# Designing a minibinder against a DUF1659 protein

The target is a DUF1659 domain-containing protein from Planococcaceae, and the sequence used here may cover just one domain of it.

Target sequence: MAVIEFNDAILRLTLDDGLDANGKPKKKVKAYRNASDTATPEGMSQSAQVLAGFGTKPLISVEKQTTHNIYA

The site has two parts. A strand running from Lys26 to Arg33, rich in basic residues, offers an edge for backbone hydrogen bonds and leads into a loop containing Asn34, Ala35 and Ser36. Nearby, a helix presents Gly43, Met44, Gln46, Ser47, Val50, Leu51 and Phe54, a largely nonpolar surface.

Starting binder, 91 residues: SSSDEEEIEKIIEEIEELDPGYSKALAELAQSDEDEESEEFEADFPIVAYTQHAKTVSKYRRGKLTVKEAKKKLKAIRTAYYNLLGLPRPN

Structure prediction before any mutation:
């Protein structure tokens, strides 16, 4: 019988990184592992603002990615 | 009295007592520091938070941040730490 188990919640920030050498829009993704599965949407949003504030690039979007282990 | 300075010292002590991985965060700082060339970056959130805490404390103790700046940064880092780890928030 297969079992599925929560593994990790990852907070993914997409940041505006200006333009590349060819003038094309450039983005940077910063992913932060080990967020709690009990983190609230409000808490994640507030934390994303803090994390983005460690750098200078404008924050475009925030995503929560969850991973799960599957055991046979 | 200087309540802001007292509050800063309380925040410093609170975070350093809460996460015994403080020395590990300092060791990993050299690995992930200033790597902005990649379009993708991945880090362990508790380590990042602890690293930023340590950097902010260092700047504050060396006089590179005002009391108000240090208080704001340390409170923000503490809030992000509790929010993402699902811990009870201090008031």
């Amino acid at each position: 019988m297969a079992v599925i188990e929560f593994n990790d919640a990852i907070l993914r920030l997409t940041l505006d990184d200006g333009l590349d050498a060819n003038g094309k829009p450039k983005k940077k993704v910063k992913a932060y592992r080990n967020a709690s599965d009990t983190a609230t949407p409000e808490g994640m949003s507030q934390s994303a603002q803090v994390l983005a504030g460690f750098g200078t690039k404008p924050l475009i979007s925030v995503e929560k990615q969850t991973t799960h282990n599957i055991y046979a | 009295s200087s309540s802001d300075e007292e509050e800063i010292e309380k925040i410093i002590e609170e975070i350093e007592e809460l996460d015994p991985g403080y020395s590990k965060a300092l060791a990993e700082l050299a690995q992930s520091d200033e790597d902005e060339e990649s379009e993708e970056f991945e880090a362990d959130f508790p380590i990042v938070a602890y690293t930023q805490h340590a950097k902010t404390v260092s700047k504050y103790r060396r006089g590179k941040l005002t009391v108000k700046e240090a208080k704001k940064k340390l409170k923000a880092i503490r809030t992000a730490y509790y929010n993402l780890l699902g811990l009870p928030r201090p008031n």

The binder lays its own strand, around Phe41 to Asp44, alongside the target's strand, while its third and fourth helices cover the helical surface. All structures and binding effects here come from a prediction model, so they are presumably fair estimates, but none has been measured. Each mutant is built on, and compared with, the best design so far, called the working design.

## 1. Mutant I77L

With I77L, the binder is predicted to bind more weakly. In the working design, Ile77 on the fourth helix rests against the target's Phe54. The model cannot place the mutant with confidence, so its new contacts are unknown. Leucine is just as large and nonpolar but branches farther from the backbone, which suggests that shape matters here.

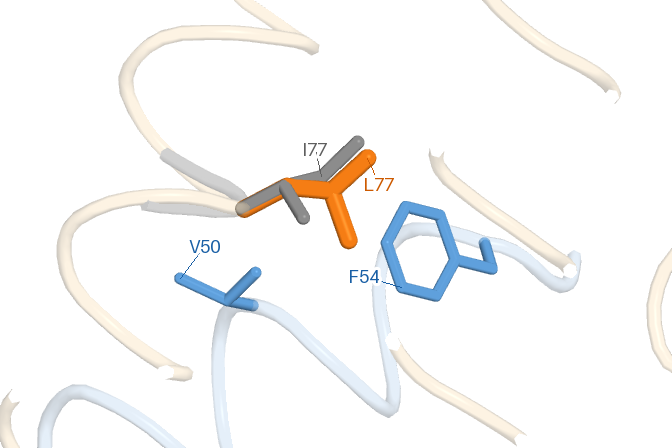
I77L beside the target's Val50 and Phe54, with the old side chain in gray, the new one in orange and target residues in blue. The close-ups each come from a single predicted structure, whose polar contacts are dashed; the description keeps to bonds found in a majority of the models.

## 2. Mutant E42V, Q52A

Together, E42V and Q52A make binding less likely, by the model. The binder's Glu42 lies against the target's Ala31 and Arg33 and forms a salt bridge with the arginine, while its Gln52, on the third helix, touches the target's Phe54. No reliable bound structure emerges for the mutant. Valine cannot form the salt bridge and alanine has less reach, so either edit could be responsible.

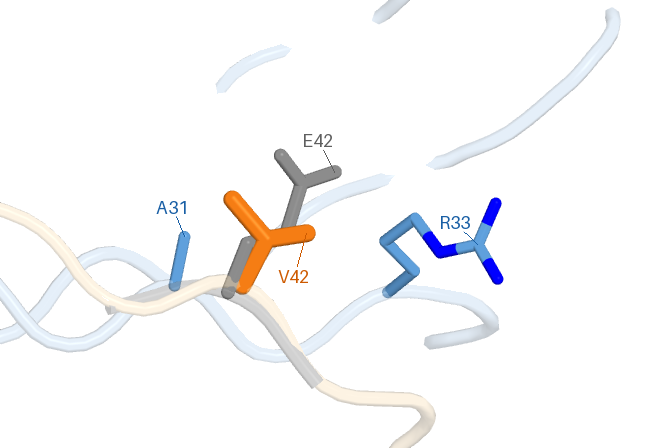
E42V with the target's Ala31 and Arg33.

## 3. Mutant L84H, R89D

Predicted binding is far weaker with L84H and R89D. The binder's Leu84 nestles among the target's Leu11, Met44 and Ser47, and its backbone hydrogen-bonds to that of Ser36. The binder's Arg89, in a loop, has no lasting contact. A polar ring in the leucine's largely nonpolar pocket is a plausible cause, but the mutant's placement is uncertain and the charge reversal may also contribute.

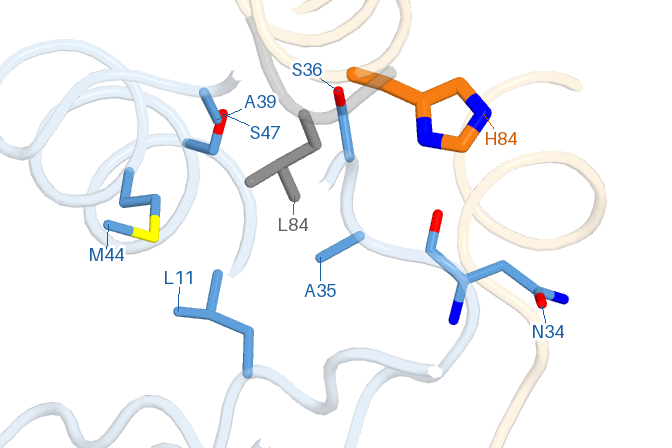
L84H among target residues including Leu11, Ser36, Met44 and Ser47.

## 4. Mutant D19I

D19I is computed to be unfavorable. Asp19 sits in a binder loop with no consistent target contact, and the model is unsure how the mutant docks. The contacts do not explain the result, although a nonpolar side chain might disturb the loop.

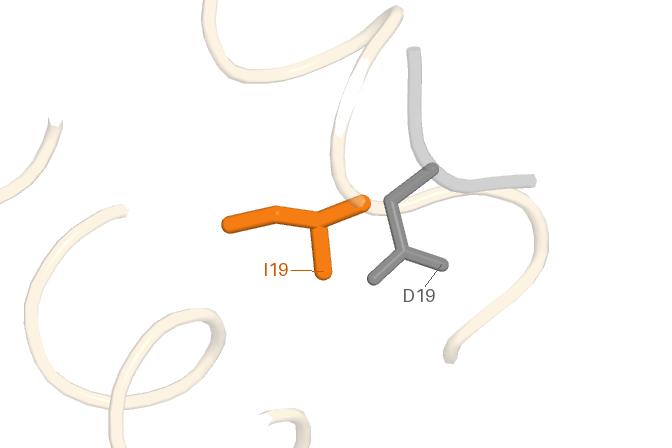
D19I, with no target residue near enough to be drawn.

## 5. Mutant E42K

The E42K mutant is less likely to bind, by the model. Lysine replaces the binder's salt-bridge partner for the target's Arg33, and no dependable arrangement of the complex is found. Along with mutant 2, this suggests that an acid suits this position opposite a basic strand, though only here is position 42 changed alone.

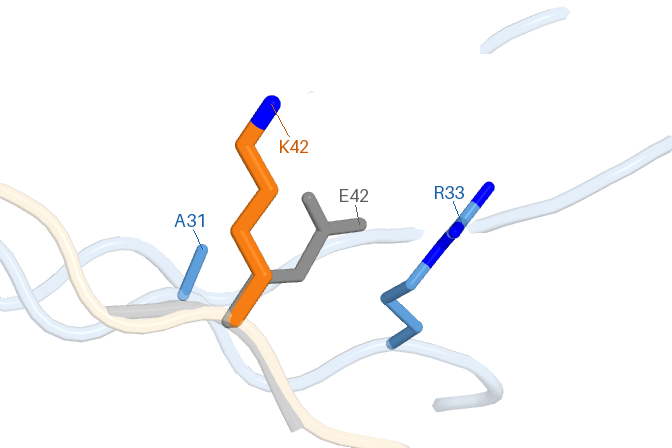
E42K with the target's Ala31 and Arg33.

## 6. Mutant E39W, E40K

Combining E39W with E40K weakens predicted binding. The binder's Glu39 makes a backbone hydrogen bond with the target's Val29, and its Glu40 only grazes the target's Arg12 and Val29. The mutant's position on the target is unresolved. Trading these acids for a bulky ring and a positive charge probably suits the basic surroundings poorly, but the edits cannot be separated.

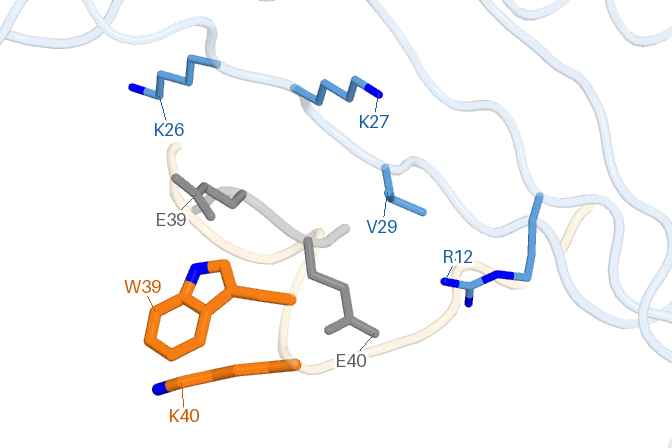
E39W and E40K laid onto the earlier design's pose, near the target's Arg12, Lys26, Lys27 and Val29.

## 7. Mutant E39D, P46K

The mutant carrying E39D and P46K is predicted to bind much more tightly. The binder's Asp39 keeps both the negative charge and the backbone bond to the target's Val29. Its Pro46, early in the third helix, only brushes the target's Arg33 and Asn34, and Lys46 has no persistent contact.

The differences appear nearby. The binder's Asp44 now lies against the target's Asn34, and its Phe45 leaves Leu51 for Asn34 and Ala35, while its Leu84 loses touch with the target's Leu11. Removing the rigid proline may let the strand-to-helix junction settle onto the target's loop, but neither edit is tested alone. Both are carried into the working design.

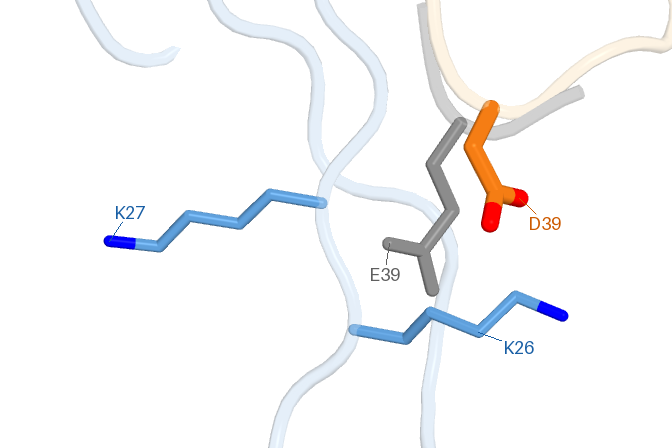
E39D near the target's Lys26 and Lys27.

## 8. Mutant L84E

L84E is computed to be strongly unfavorable. The binder's Leu84 contacts the target's Met44 and Ser47 and bonds to the backbone of Ser36. Glu84 instead touches Ala35 and hydrogen-bonds to Ser47. The binder's Phe45 shifts from the target's Asn34 and Ala35 back to Leu51, and its Leu85 loses a backbone bond to the target's Ser36.

The new hydrogen bond probably cannot repay the cost of putting a charge in this pocket. That fits mutant 3, which also has a polar residue here.

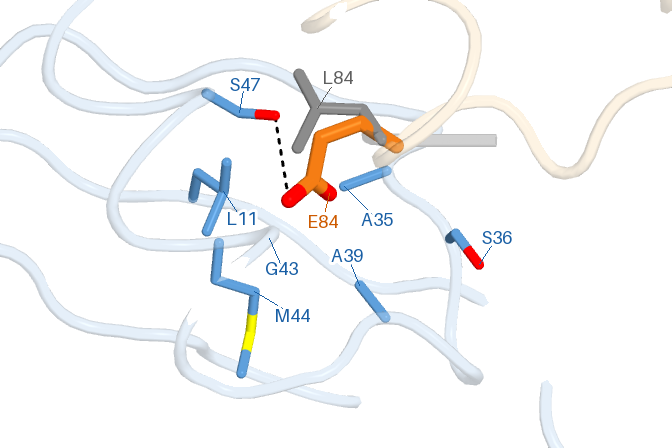
L84E among target residues including Ala35, Ser36, Met44 and Ser47.

## 9. Mutant I77P

Predicted binding is weaker with I77P. The binder's Pro77 still touches the target's Phe54, as isoleucine does, so no lost contact accounts for the drop. Proline lacks the backbone hydrogen a helix needs and has less nonpolar surface, so it may strain the fourth helix or cover the ring less well.

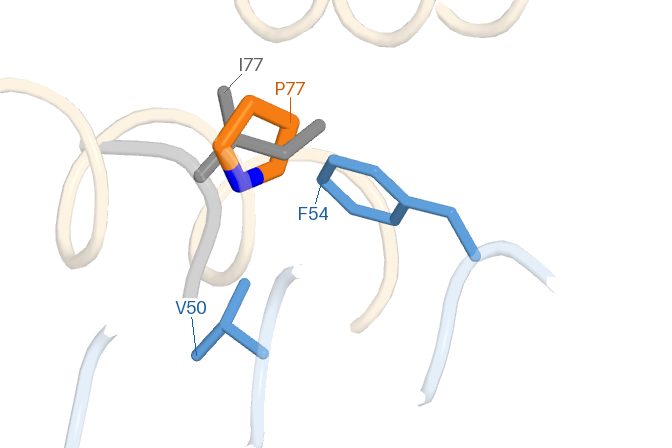
I77P beside the target's Val50 and Phe54.

## 10. Mutant F41R

F41R leaves predicted binding about the same. The binder's Phe41 makes backbone bonds to the target's Val29 and Ala31 and leans on Lys30 and Tyr32. Arg41 retains only the bond to Ala31. The binder also loses Ser38's backbone bond to the target's Lys28 and Glu42's salt bridge to Arg33.

The contacts do not explain why these losses cost so little. They do suggest that the salt bridge itself is dispensable, so overall charge may matter more at position 42. The working design keeps Phe41.

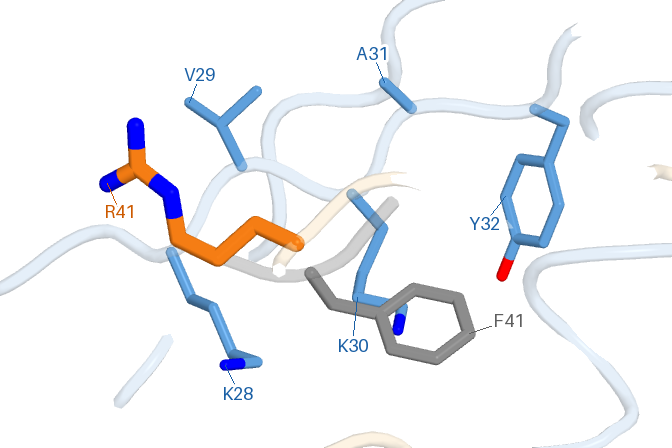
F41R along the target's strand from Lys28 to Tyr32.

## 11. Mutant I77K

With I77K, the binder is far less likely to bind, by the model. Lysine brings a charge to where the binder's Ile77 meets the target's Phe54, and the mutant has no trustworthy docked structure. Since leucine and proline also fall short, this spot seems to favor both the nonpolar character and the particular shape of isoleucine.

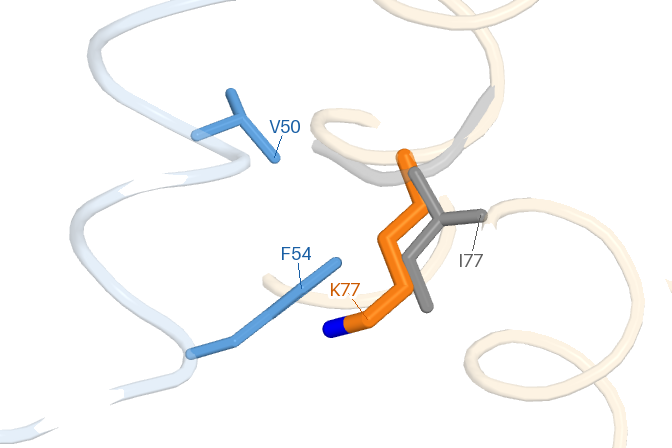
I77K beside the target's Val50 and Phe54.

## 12. Mutant A76L

A76L makes no appreciable difference to predicted binding. On the binder's fourth helix, Ala76 and Leu76 both touch the target's Val50. The larger side chain finds no new partner, so there appears to be room here but little to gain. Ala76 stays.

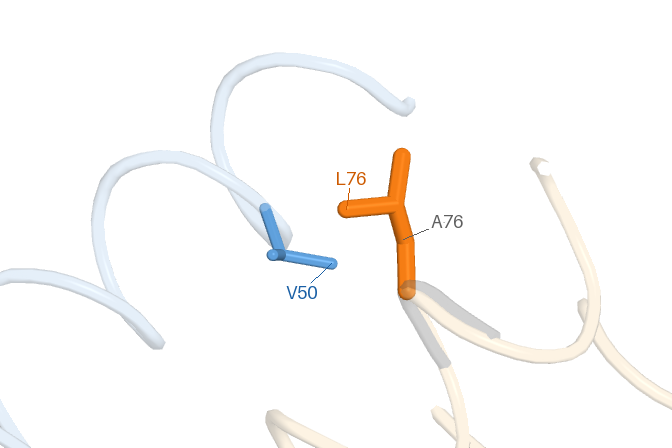
A76L next to the target's Val50.

## 13. Mutant S32Y

Predicted binding is stronger with S32Y. Neither serine nor tyrosine at this binder loop position holds a contact with the target. However, the binder's nearby Glu34 gains a backbone hydrogen bond to the target's Lys28 and settles against Lys30, forming a salt bridge. The effect looks indirect: tyrosine may favor a loop shape that brings the acid to the basic strand. S32Y joins the working design.

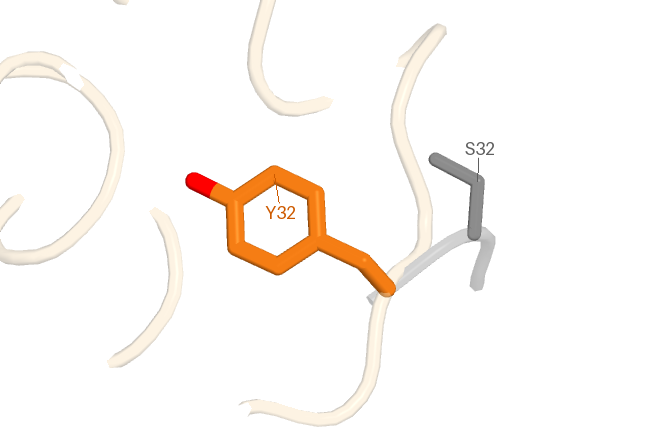
S32Y, with no target residue close enough to be drawn.

## 14. Mutant A80G

The A80G mutant is predicted to bind much more weakly. The binder's Ala80, on the fourth helix, touches the target's Val50. Gly80 gives this up and makes a backbone hydrogen bond to the target's Ser47, while the binder's Thr79 loses contact with the target's Gln46. Removing the methyl group probably leaves a gap between the helices, and glycine may also loosen the binder's helix.

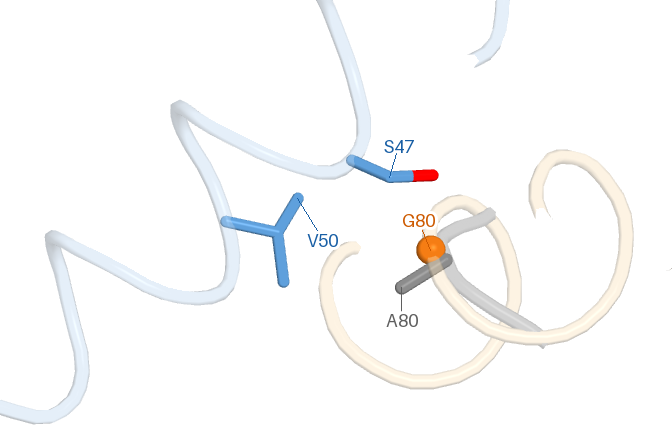
A80G facing the target's Ser47 and Val50.

## 15. Mutant A43G

A43G sharply weakens predicted binding. Like alanine, Gly43 in the binder's strand makes backbone bonds to the target's Ala31 and Arg33, but the surrounding contacts rearrange. The binder's Asp39 and Phe41 gain backbone bonds to the target's Lys30 and Tyr32, respectively, and its Glu42 now touches Lys30. Its Glu34 loses the contacts with Lys28 and Lys30 gained in mutant 13. Glycine's flexibility may unsettle the strand and the loop before it.

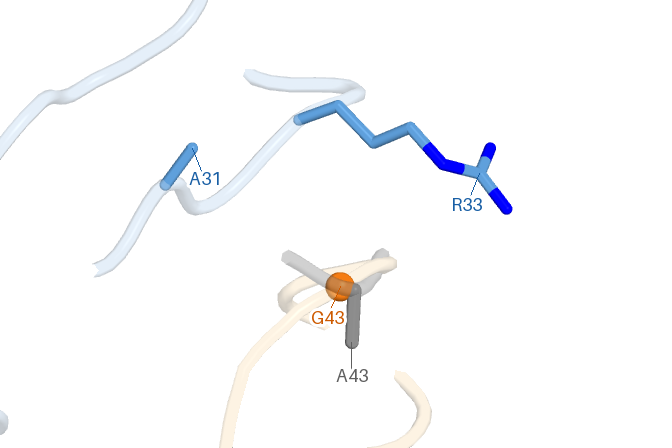
A43G opposite the target's Ala31 and Arg33.

## 16. Mutant A80V

A80V is computed to be favorable. Where the binder's Ala80 touches only the target's Val50, Val80 reaches Ser47 as well, although the binder's Leu85 loses its backbone bond to the target's Ser36. Predicted binding rises from glycine through alanine to valine, which suggests a small space that rewards nonpolar filling. The edit is kept.

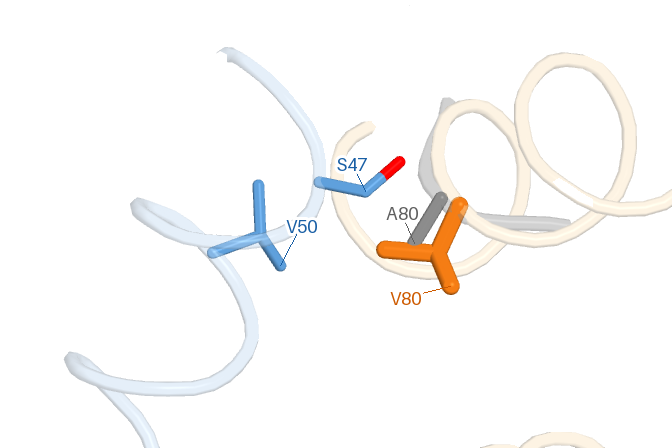
A80V facing the target's Ser47 and Val50.

## The final design

Mutant 16 is the best design overall. It carries S32Y, E39D, P46K and A80V, and is predicted to bind much more tightly than the starting binder, with a confidently modelled interface.

Final sequence: SSSDEEEIEKIIEEIEELDPGYSKALAELAQYDEDEESDEFEADFKIVAYTQHAKTVSKYRRGKLTVKEAKKKLKAIRTVYYNLLGLPRPN

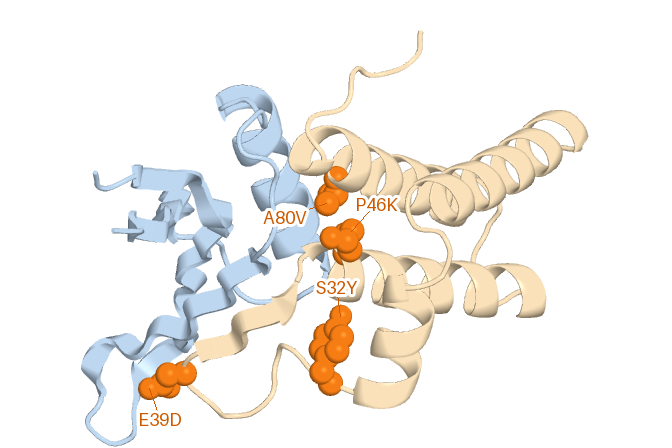
The whole final complex, with the target in pale blue, the binder in pale orange and side chains that differ from the start as orange spheres.

## What this target wants

Along the target's strand, the predictions favor backbone pairing from binder positions 39, 41, 43 and 45, with alanine over glycine at 43. They also favor acidic surroundings: the binder's Glu42 faces the target's Arg33, and its Glu34 and Asp35 reach the target's Lys30. The binder's Tyr32 seems to help indirectly, while Asp39 and Lys46 are supported only as a pair.

Against the target's helix, the predictions favor well-fitted nonpolar side chains on the binder: Ile77 at Phe54, Val80 at Ser47 and Val50, and Leu84 in the pocket formed by Leu11, Ala35, Met44 and Ser47. The binder's Val48, Gln52, Thr79 and Asn83 complete this face. Position 76 tolerates leucine and position 41 tolerates arginine, neither with a predicted gain.

The model disfavors charge at binder positions 77 and 84, leucine or proline at 77, lysine at 42, glycine at 43 or 80, and isoleucine at 19, even though that position lies away from the interface.